The target was a methyltransferase type 11 domain-containing protein.

Target sequence: MDRHYCAEELQNMLQDRLKNGGIRLDLGCGARKRPGHIGVDTVKLEGVDIVWDIEKGLPFEGDTVDSVWSNFLFEHVADTAGLFRELYRVCKKDAIVEFRVPYYQSLTQYKDPTHKAVILPETMRYFSSEKWYGSDYGFGTNFKLLGVKYDYLPPFDLLVGRKLFFLWPLTWPLILFARRFLWNVVHSVTIKIQVIKQPL

Starting minibinder sequence: SDFDIDKMTDDQWEYYEPDKDVLIAVQRLYDEDGNLAAIMSIDSDGNITLKMHLKDGDDEYTLTIYYIDGEFSWELEQ

Modelled complex:
Amino acid sequence: MDRHYCAEELQNMLQDRLKNGGIRLDLGCGARKRPGHIGVDTVKLEGVDIVWDIEKGLPFEGDTVDSVWSNFLFEHVADTAGLFRELYRVCKKDAIVEFRVPYYQSLTQYKDPTHKAVILPETMRYFSSEKWYGSDYGFGTNFKLLGVKYDYLPPFDLLVGRKLFFLWPLTWPLILFARRFLWNVVHSVTIKIQVIKQPL
Amino acid sequence: SDFDIDKMTDDQWEYYEPDKDVLIAVQRLYDEDGNLAAIMSIDSDGNITLKMHLKDGDDEYTLTIYYIDGEFSWELEQ
């Protein structure tokens, strides 16, 4: 059954979620939305709760969203700064934003003609309050980088995989070198950030 | 009893410690039931911690091995 909300039904659903547990978003959810999340996508599919183009901004009030997940969406948004400003606006203090994007040294980033932006873990410094980065760029955001997961391509995934687990202290310098200097070592990265907002 | 690495899954994360500005790399192993079987961490100073959850029948043990500032130590808990 196709479960898409009209404007009135959406407003009622959001009010119910605010009363009873919070708002967790899956942006670019496609056909496989995360359980317990509100699915947002441009395509009208089963599981999509809101049919919306996030390049138009996010259809939520400020300080209402408890968490955001997104899988392979943010690289399709041309205005990276606009995207993170909107995420910052809609997310509550301490909200977690977790997203996966292609790695900048991977063919995956460049072969898809619909990719418009390159986003790195280090990009998050420009949306922080850090001196020489976010504080100087004036985007009005403050995200704290919590963690990064690198998804390795074969055969490099074996160097950090379970079969060499006890040898990881020896293989780790090798993977760091390969990741820094070679292409197509890492396919994609998952970046986890926290929304930092000052109390008034 | 049976630490069978071929039947496990794994993941790897790198974490920031806000007050230390130190990146910690972590690899986790999960058994067939999805329970944490082992975890190893390596920080930017080369300090290493390995924790293993071991089972022998109904007995459960936790072995922790440290390599901190060039020195090995360990503890075993039941």

All structures and binding effects described here were computed, not measured.

## Round 1: D11E+Y16S

In the starting binder, D11 grazed target K149, while Y16 packed against target L145 and formed a backbone hydrogen bond with L146. Given D11E+Y16S, the model expected greatly diminished binding. E11 remained peripheral, but S16 lost the hydrogen bond and most of the packing, making it the likelier cause. The starting sequence remained the working design.

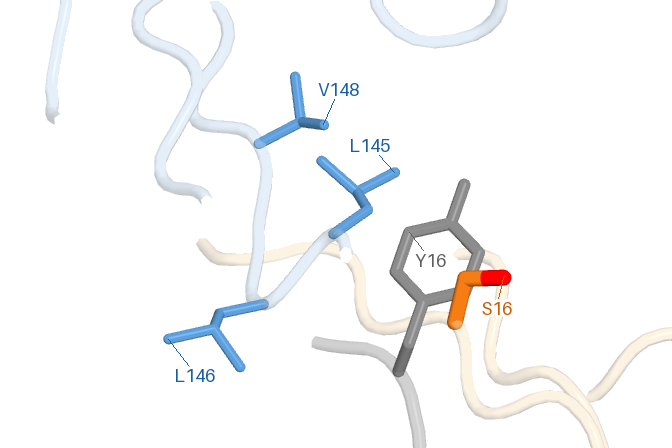
Y16S beside target L145, L146 and V148, with the old side chain gray, the new one orange and target residues blue. Here and below, any dashes link polar atoms that lie close in one sampled model; the text counts only contacts that most of the models share.

## Round 2: Y16N

Y16N alone replaced the tyrosine that lay along target L145 and L146. Once it was in the sequence, predicted affinity was far lower. N16 only brushed those residues, and the backbone bond disappeared. The ring's packing probably helped hold the binder's first strand against the target strand.

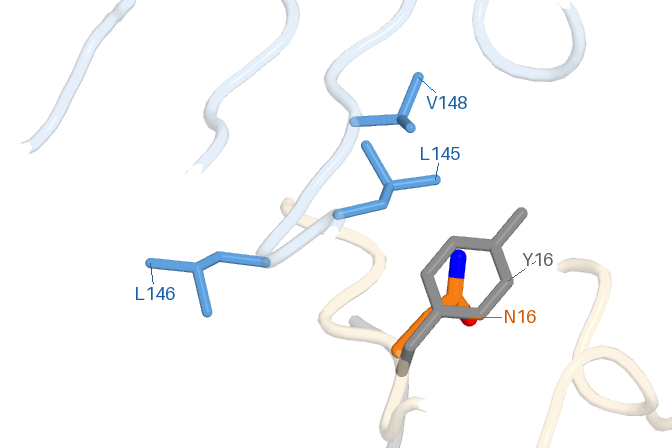
Y16N with target L145, L146 and V148.

## Round 3: Y16W+L50T

This pair enlarged the ring on target L145 and replaced a leucine touching target F165 and F166. Relative to the working design, modelled affinity was lower. W16 still met L145 but lost the backbone bond, and T50 left both phenylalanines for target P169. Either loss could have been responsible.

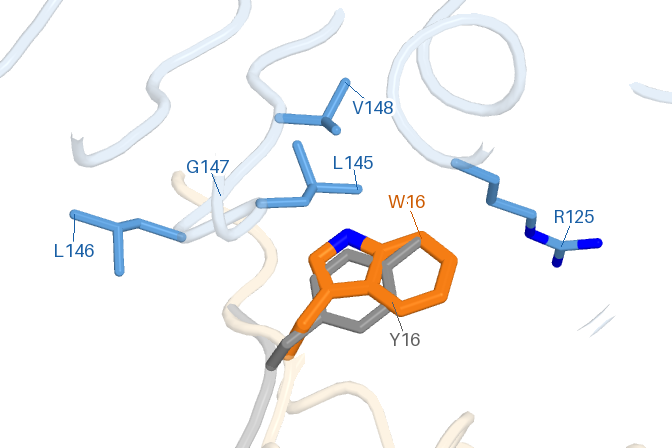
Y16W near target R125 and L145 to V148.

## Round 4: Q12V

Binder Q12, in the first strand, rested on target V160 and hydrogen-bonded to its backbone. Tighter binding was computed for Q12V, which became the working design. V12 packed against target W168 and W172 instead, and binder D6 gained a backbone hydrogen bond to target R162. Valine favors strands, and covering the tryptophans plausibly outweighed the lost polar contact.

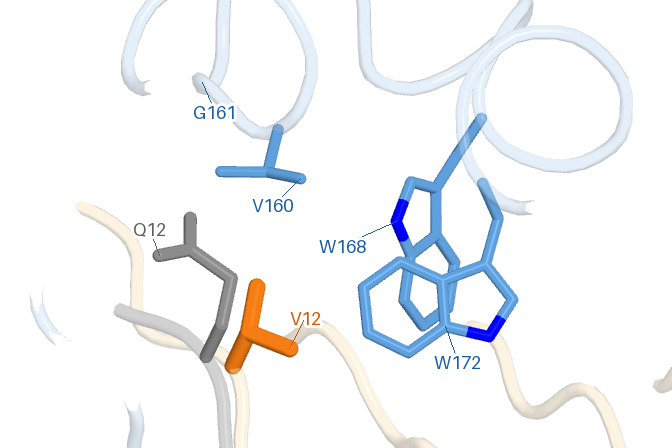
Q12V among target V160, G161, W168 and W172.

## Round 5: W13Q+Q27V

Binder W13 covered target G147, V148, K149, T190 and K192. Binder Q27 bonded to the target backbone at V160 and G161 and touched F165 and W168. The W13Q+Q27V variant's affinity was estimated to be far below that of the working design. No reliable bound arrangement emerged. Removing a broad aromatic contact and polar anchors may have cost too much, but their effects could not be separated.

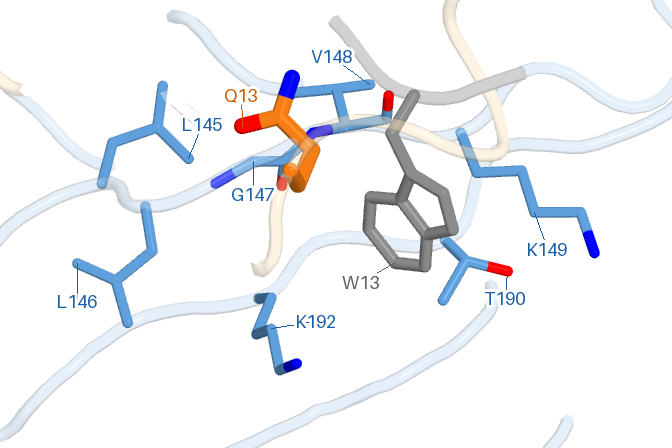
W13Q, superimposed on the earlier design's pose, with target L145 to K149, T190 and K192.

## Round 6: D10S+A25P

Binder D10 lay against target R162, and A25, in the second strand, against target W168 and W172. Given D10S+A25P, the model expected improved binding, and both substitutions were carried forward. S10 hydrogen-bonded to the R162 backbone, while P25 kept both tryptophan contacts. Binder D21 gained a salt bridge to target R125 and binder L23 reached target V148, although binder Q27 lost its V160 bond. Serine's hydroxyl, proline's larger nonpolar surface or both may have helped.

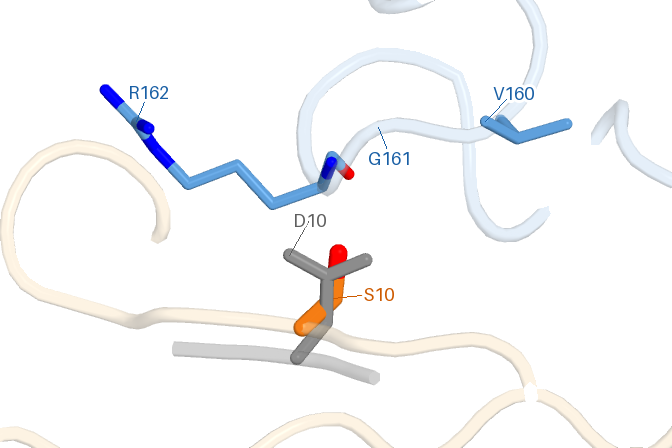
D10S beside target V160, G161 and R162.

## Round 7: S10W

S10W replaced the serine bonded to the backbone of target R162. With tryptophan in place, predicted affinity was lower. W10 packed against target G161 and R162 without that bond, suggesting that this loop suited a small polar partner better than a bulky one.

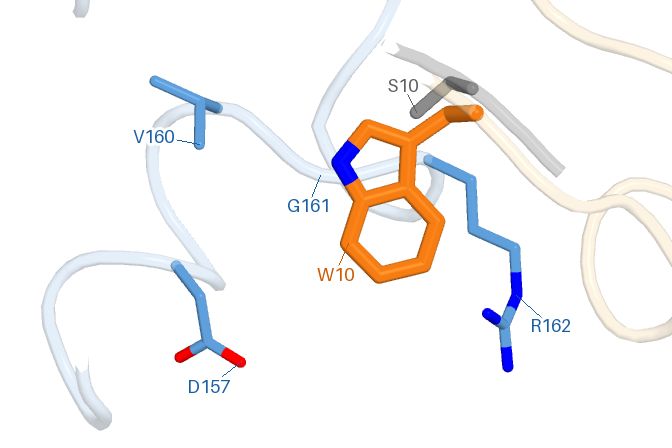
S10W with target D157, V160, G161 and R162.

## Round 8: M40H

Binder M40, in the third strand, sat among target F165, W168 and P169. Against the working design, M40H had lower modelled affinity. H40 kept these neighbors, reached target F166 and added hydrogen bonds, but binder V12 lost both target tryptophans. Burying a polar ring in this hydrophobic patch probably cost more than the bonds returned.

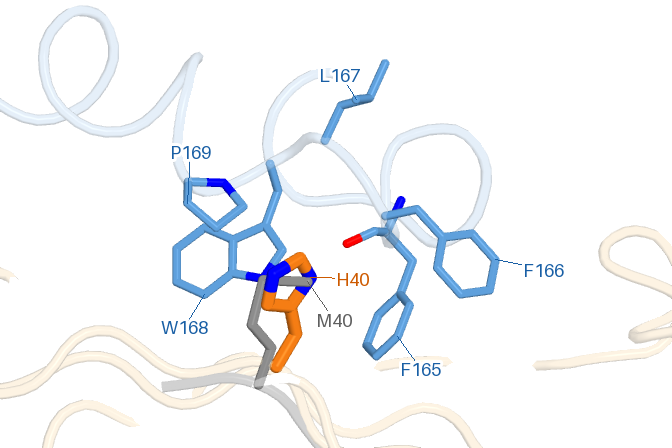
M40H against target F165 to P169.

## Round 9: M40I+I48L

Binder M40 and I48 both touched target P169, with M40 also meeting F165 and W168. Weaker binding was computed for M40I+I48L. The new residues kept the same partners, so the contacts did not explain the decline. Altered branching may have worsened the fit.

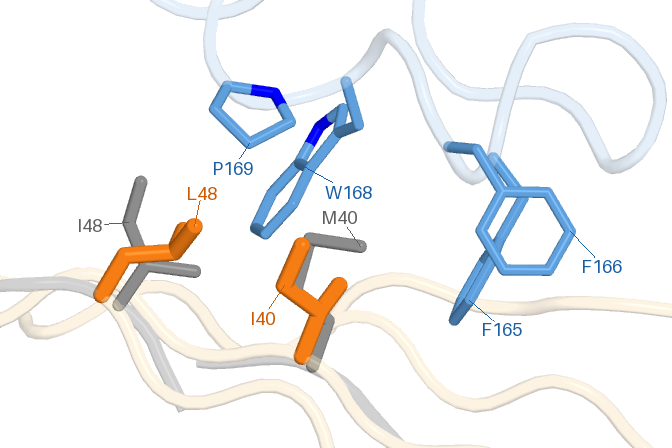
M40I+I48L with target F165, F166, W168 and P169.

## Round 10: Q27P

Binder Q27, in the second strand, leaned on target F165 and W168. The Q27P variant's affinity was estimated to be lower than the working design's. P27 retained both contacts, but binder V12 lost target W172. Proline lacks a backbone amide hydrogen and may have distorted the strand here, although position 25 accommodated it.

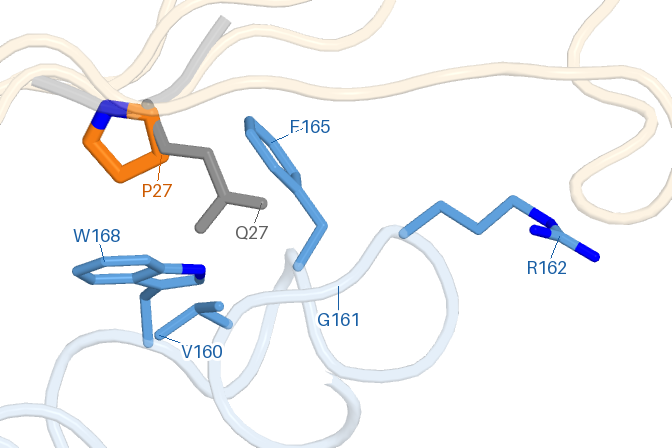
Q27P near target V160 to R162, F165 and W168.

## Round 11: I39A+I42M

In the binder's third strand, I39 scarcely reached target F165, whereas I42 packed against target W168, P169 and W172. Given I39A+I42M, the model expected essentially unaltered binding, and the pair was not retained. Contacts were preserved, consistent with position 39 being peripheral and methionine supplying a comparable nonpolar surface.

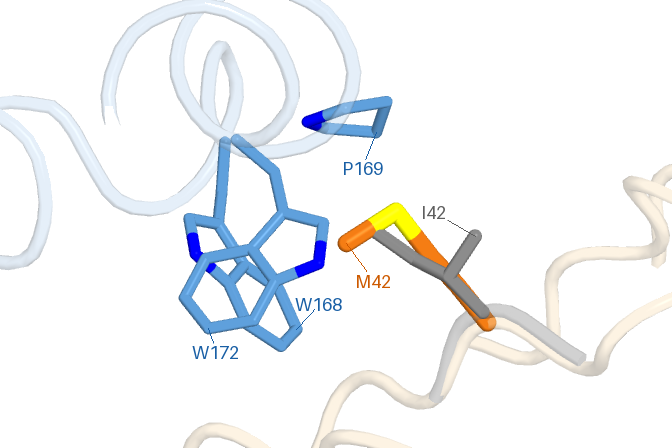
I42M against target W168, P169 and W172.

## Round 12: E14L+I39L

Binder E14 paired with the backbone of target V148, touched Y150 and W172, and formed a salt bridge with R179. Binder I39 skimmed target F165. Once E14L+I39L was introduced, predicted affinity fell. L39 stayed marginal and L14 kept everything except the salt bridge, pointing to the lost charge as the likely cause.

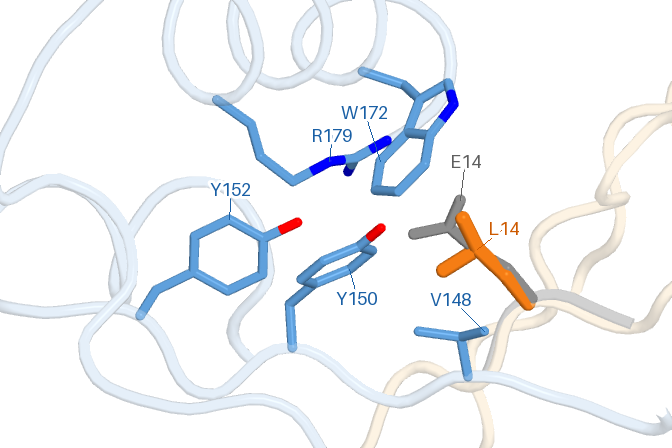
E14L among target V148, Y150, Y152, W172 and R179.

## Round 13: V26I

Binder V26, in the second strand, made only glancing contact with target W168. Compared with the working design, V26I had similar modelled affinity and was not adopted. I26 was equally marginal, so its extra carbon apparently added nothing to the interface.

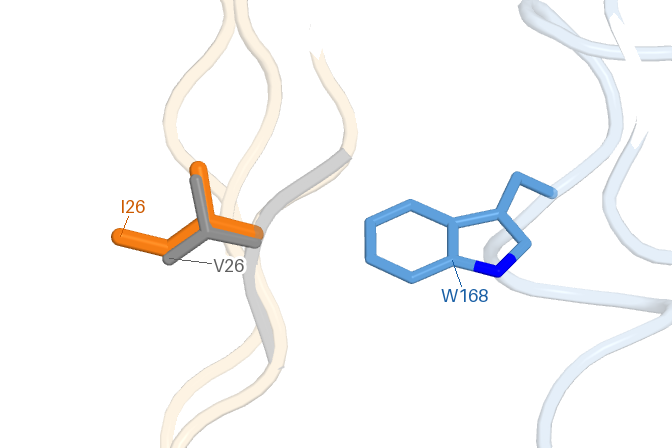
V26I near target W168.

## Round 14: D6H+Y16D

Binder D6, in a loop, formed a salt bridge with target K163, and Y16 engaged target L145 and L146. The computation for D6H+Y16D gave weaker binding. H6 lost the bridge and merely grazed target R162, while D16 kept the backbone bond but not the L145 packing. Both losses may have contributed.

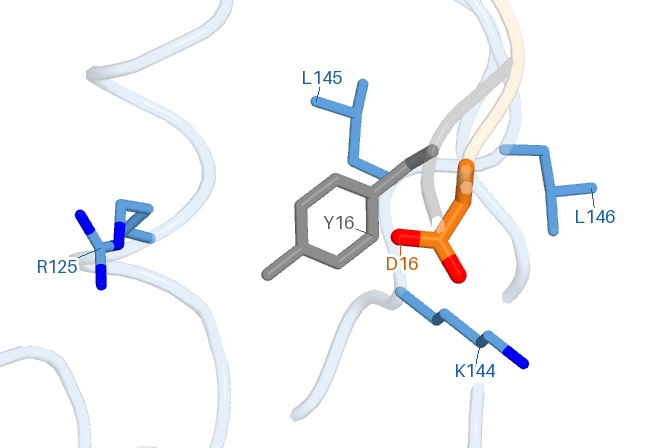
Y16D with target R125, K144, L145 and L146.

## Round 15: Q27R

Q27R replaced the glutamine lying against target F165 and W168. This variant's affinity was estimated to be below the working design's. R27 kept those contacts and hydrogen-bonded to the target backbone at L159, V160 and G161. However, binder M8 and S10 lost their bonds to target R162, and binder V12 lost target W172. The long, charged side chain seemingly gained its contacts at its neighbors' expense.

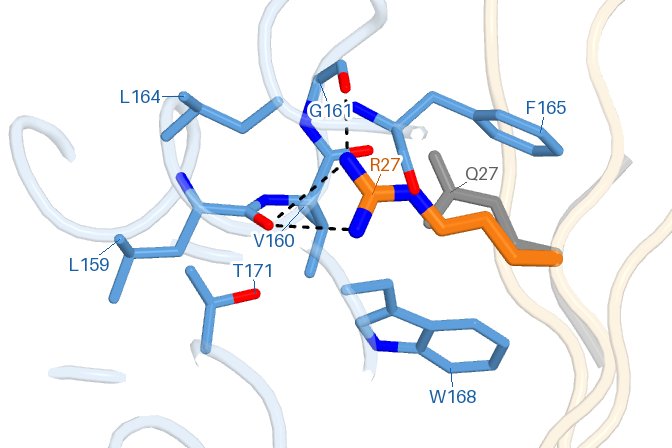
Q27R among target L159 to G161, F165 and W168.

## Round 16: L23V+L29E

In the binder's second strand, L23 touched target V148, and L29 touched target R162 and F165. Given L23V+L29E, the model expected sharply diminished binding. The complex could not be placed with confidence, leaving the new contacts unknown. A carboxylate beside F165 was plausibly unfavorable despite the nearby arginine, though shortening residue 23 may also have mattered.

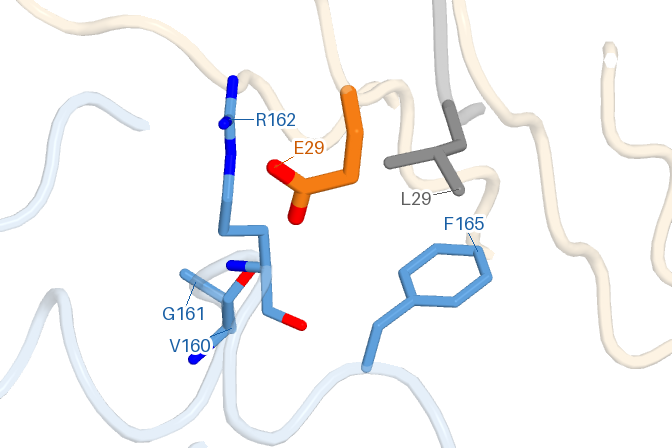
L29E with target V160, G161, R162 and F165.

## Round 17: L23F

L23F enlarged the binder leucine resting on target V148. With phenylalanine in the sequence, predicted affinity was about unchanged, and leucine was kept. F23 reached target L145 as well as V148, suggesting room for a ring but little benefit from it.

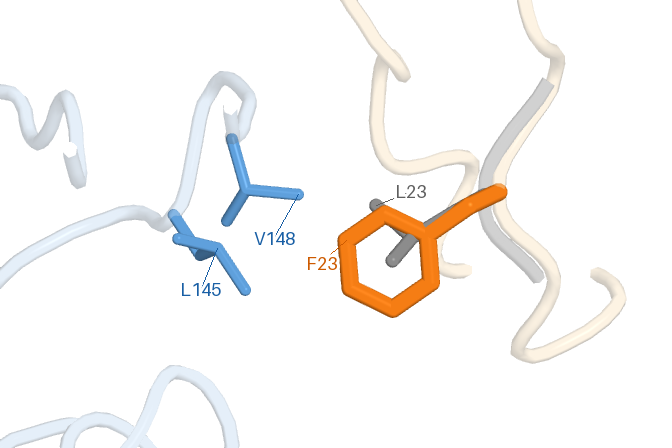
L23F beside target L145 and V148.

## Final design and target preferences

The best design was that of round 6, carrying D10S+Q12V+A25P. It was predicted to bind far better than the starting binder, with a confidently modelled interface.

Final sequence: SDFDIDKMTSDVWEYYEPDKDVLIPVQRLYDEDGNLAAIMSIDSDGNITLKMHLKDGDDEYTLTIYYIDGEFSWELEQ

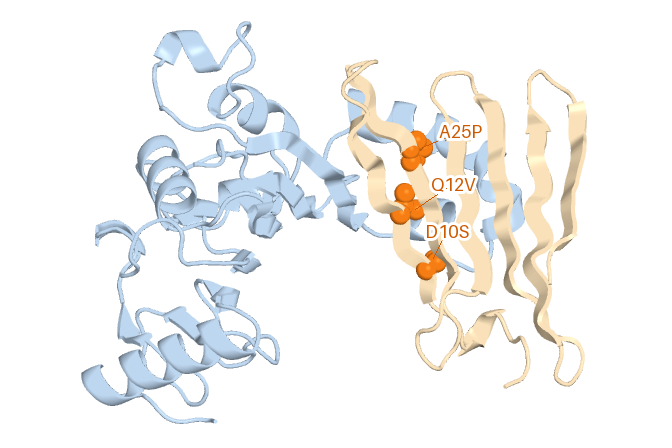
The final complex, with the target pale blue, the binder pale orange and side chains differing from the start as orange spheres.

The predictions favored a binder that covered the target's hydrophobic patch of F165, F166, W168, P169 and W172 with nonpolar side chains: compact V12 and P25, and larger L29, M40, I42, I48 and L50. Along target L145 to Y150, they favored backbone pairing through binder positions 14 and 16, with tyrosine at 16 and probably tryptophan at 13. At the target loop around R162, small polar S10 was preferred to tryptophan, and glutamine suited nearby binder position 27. Acidic binder residues D6, E14 and D21 complemented target K163, R179 and R125, respectively, although none was tested alone.

The predictions disfavored small polar residues at binder position 16, histidine at 40, and proline or arginine at 27. Paired substitutions also cautioned against polar residues at 29 and 50. Extra hydrogen bonds brought no predicted gain when they displaced existing contacts.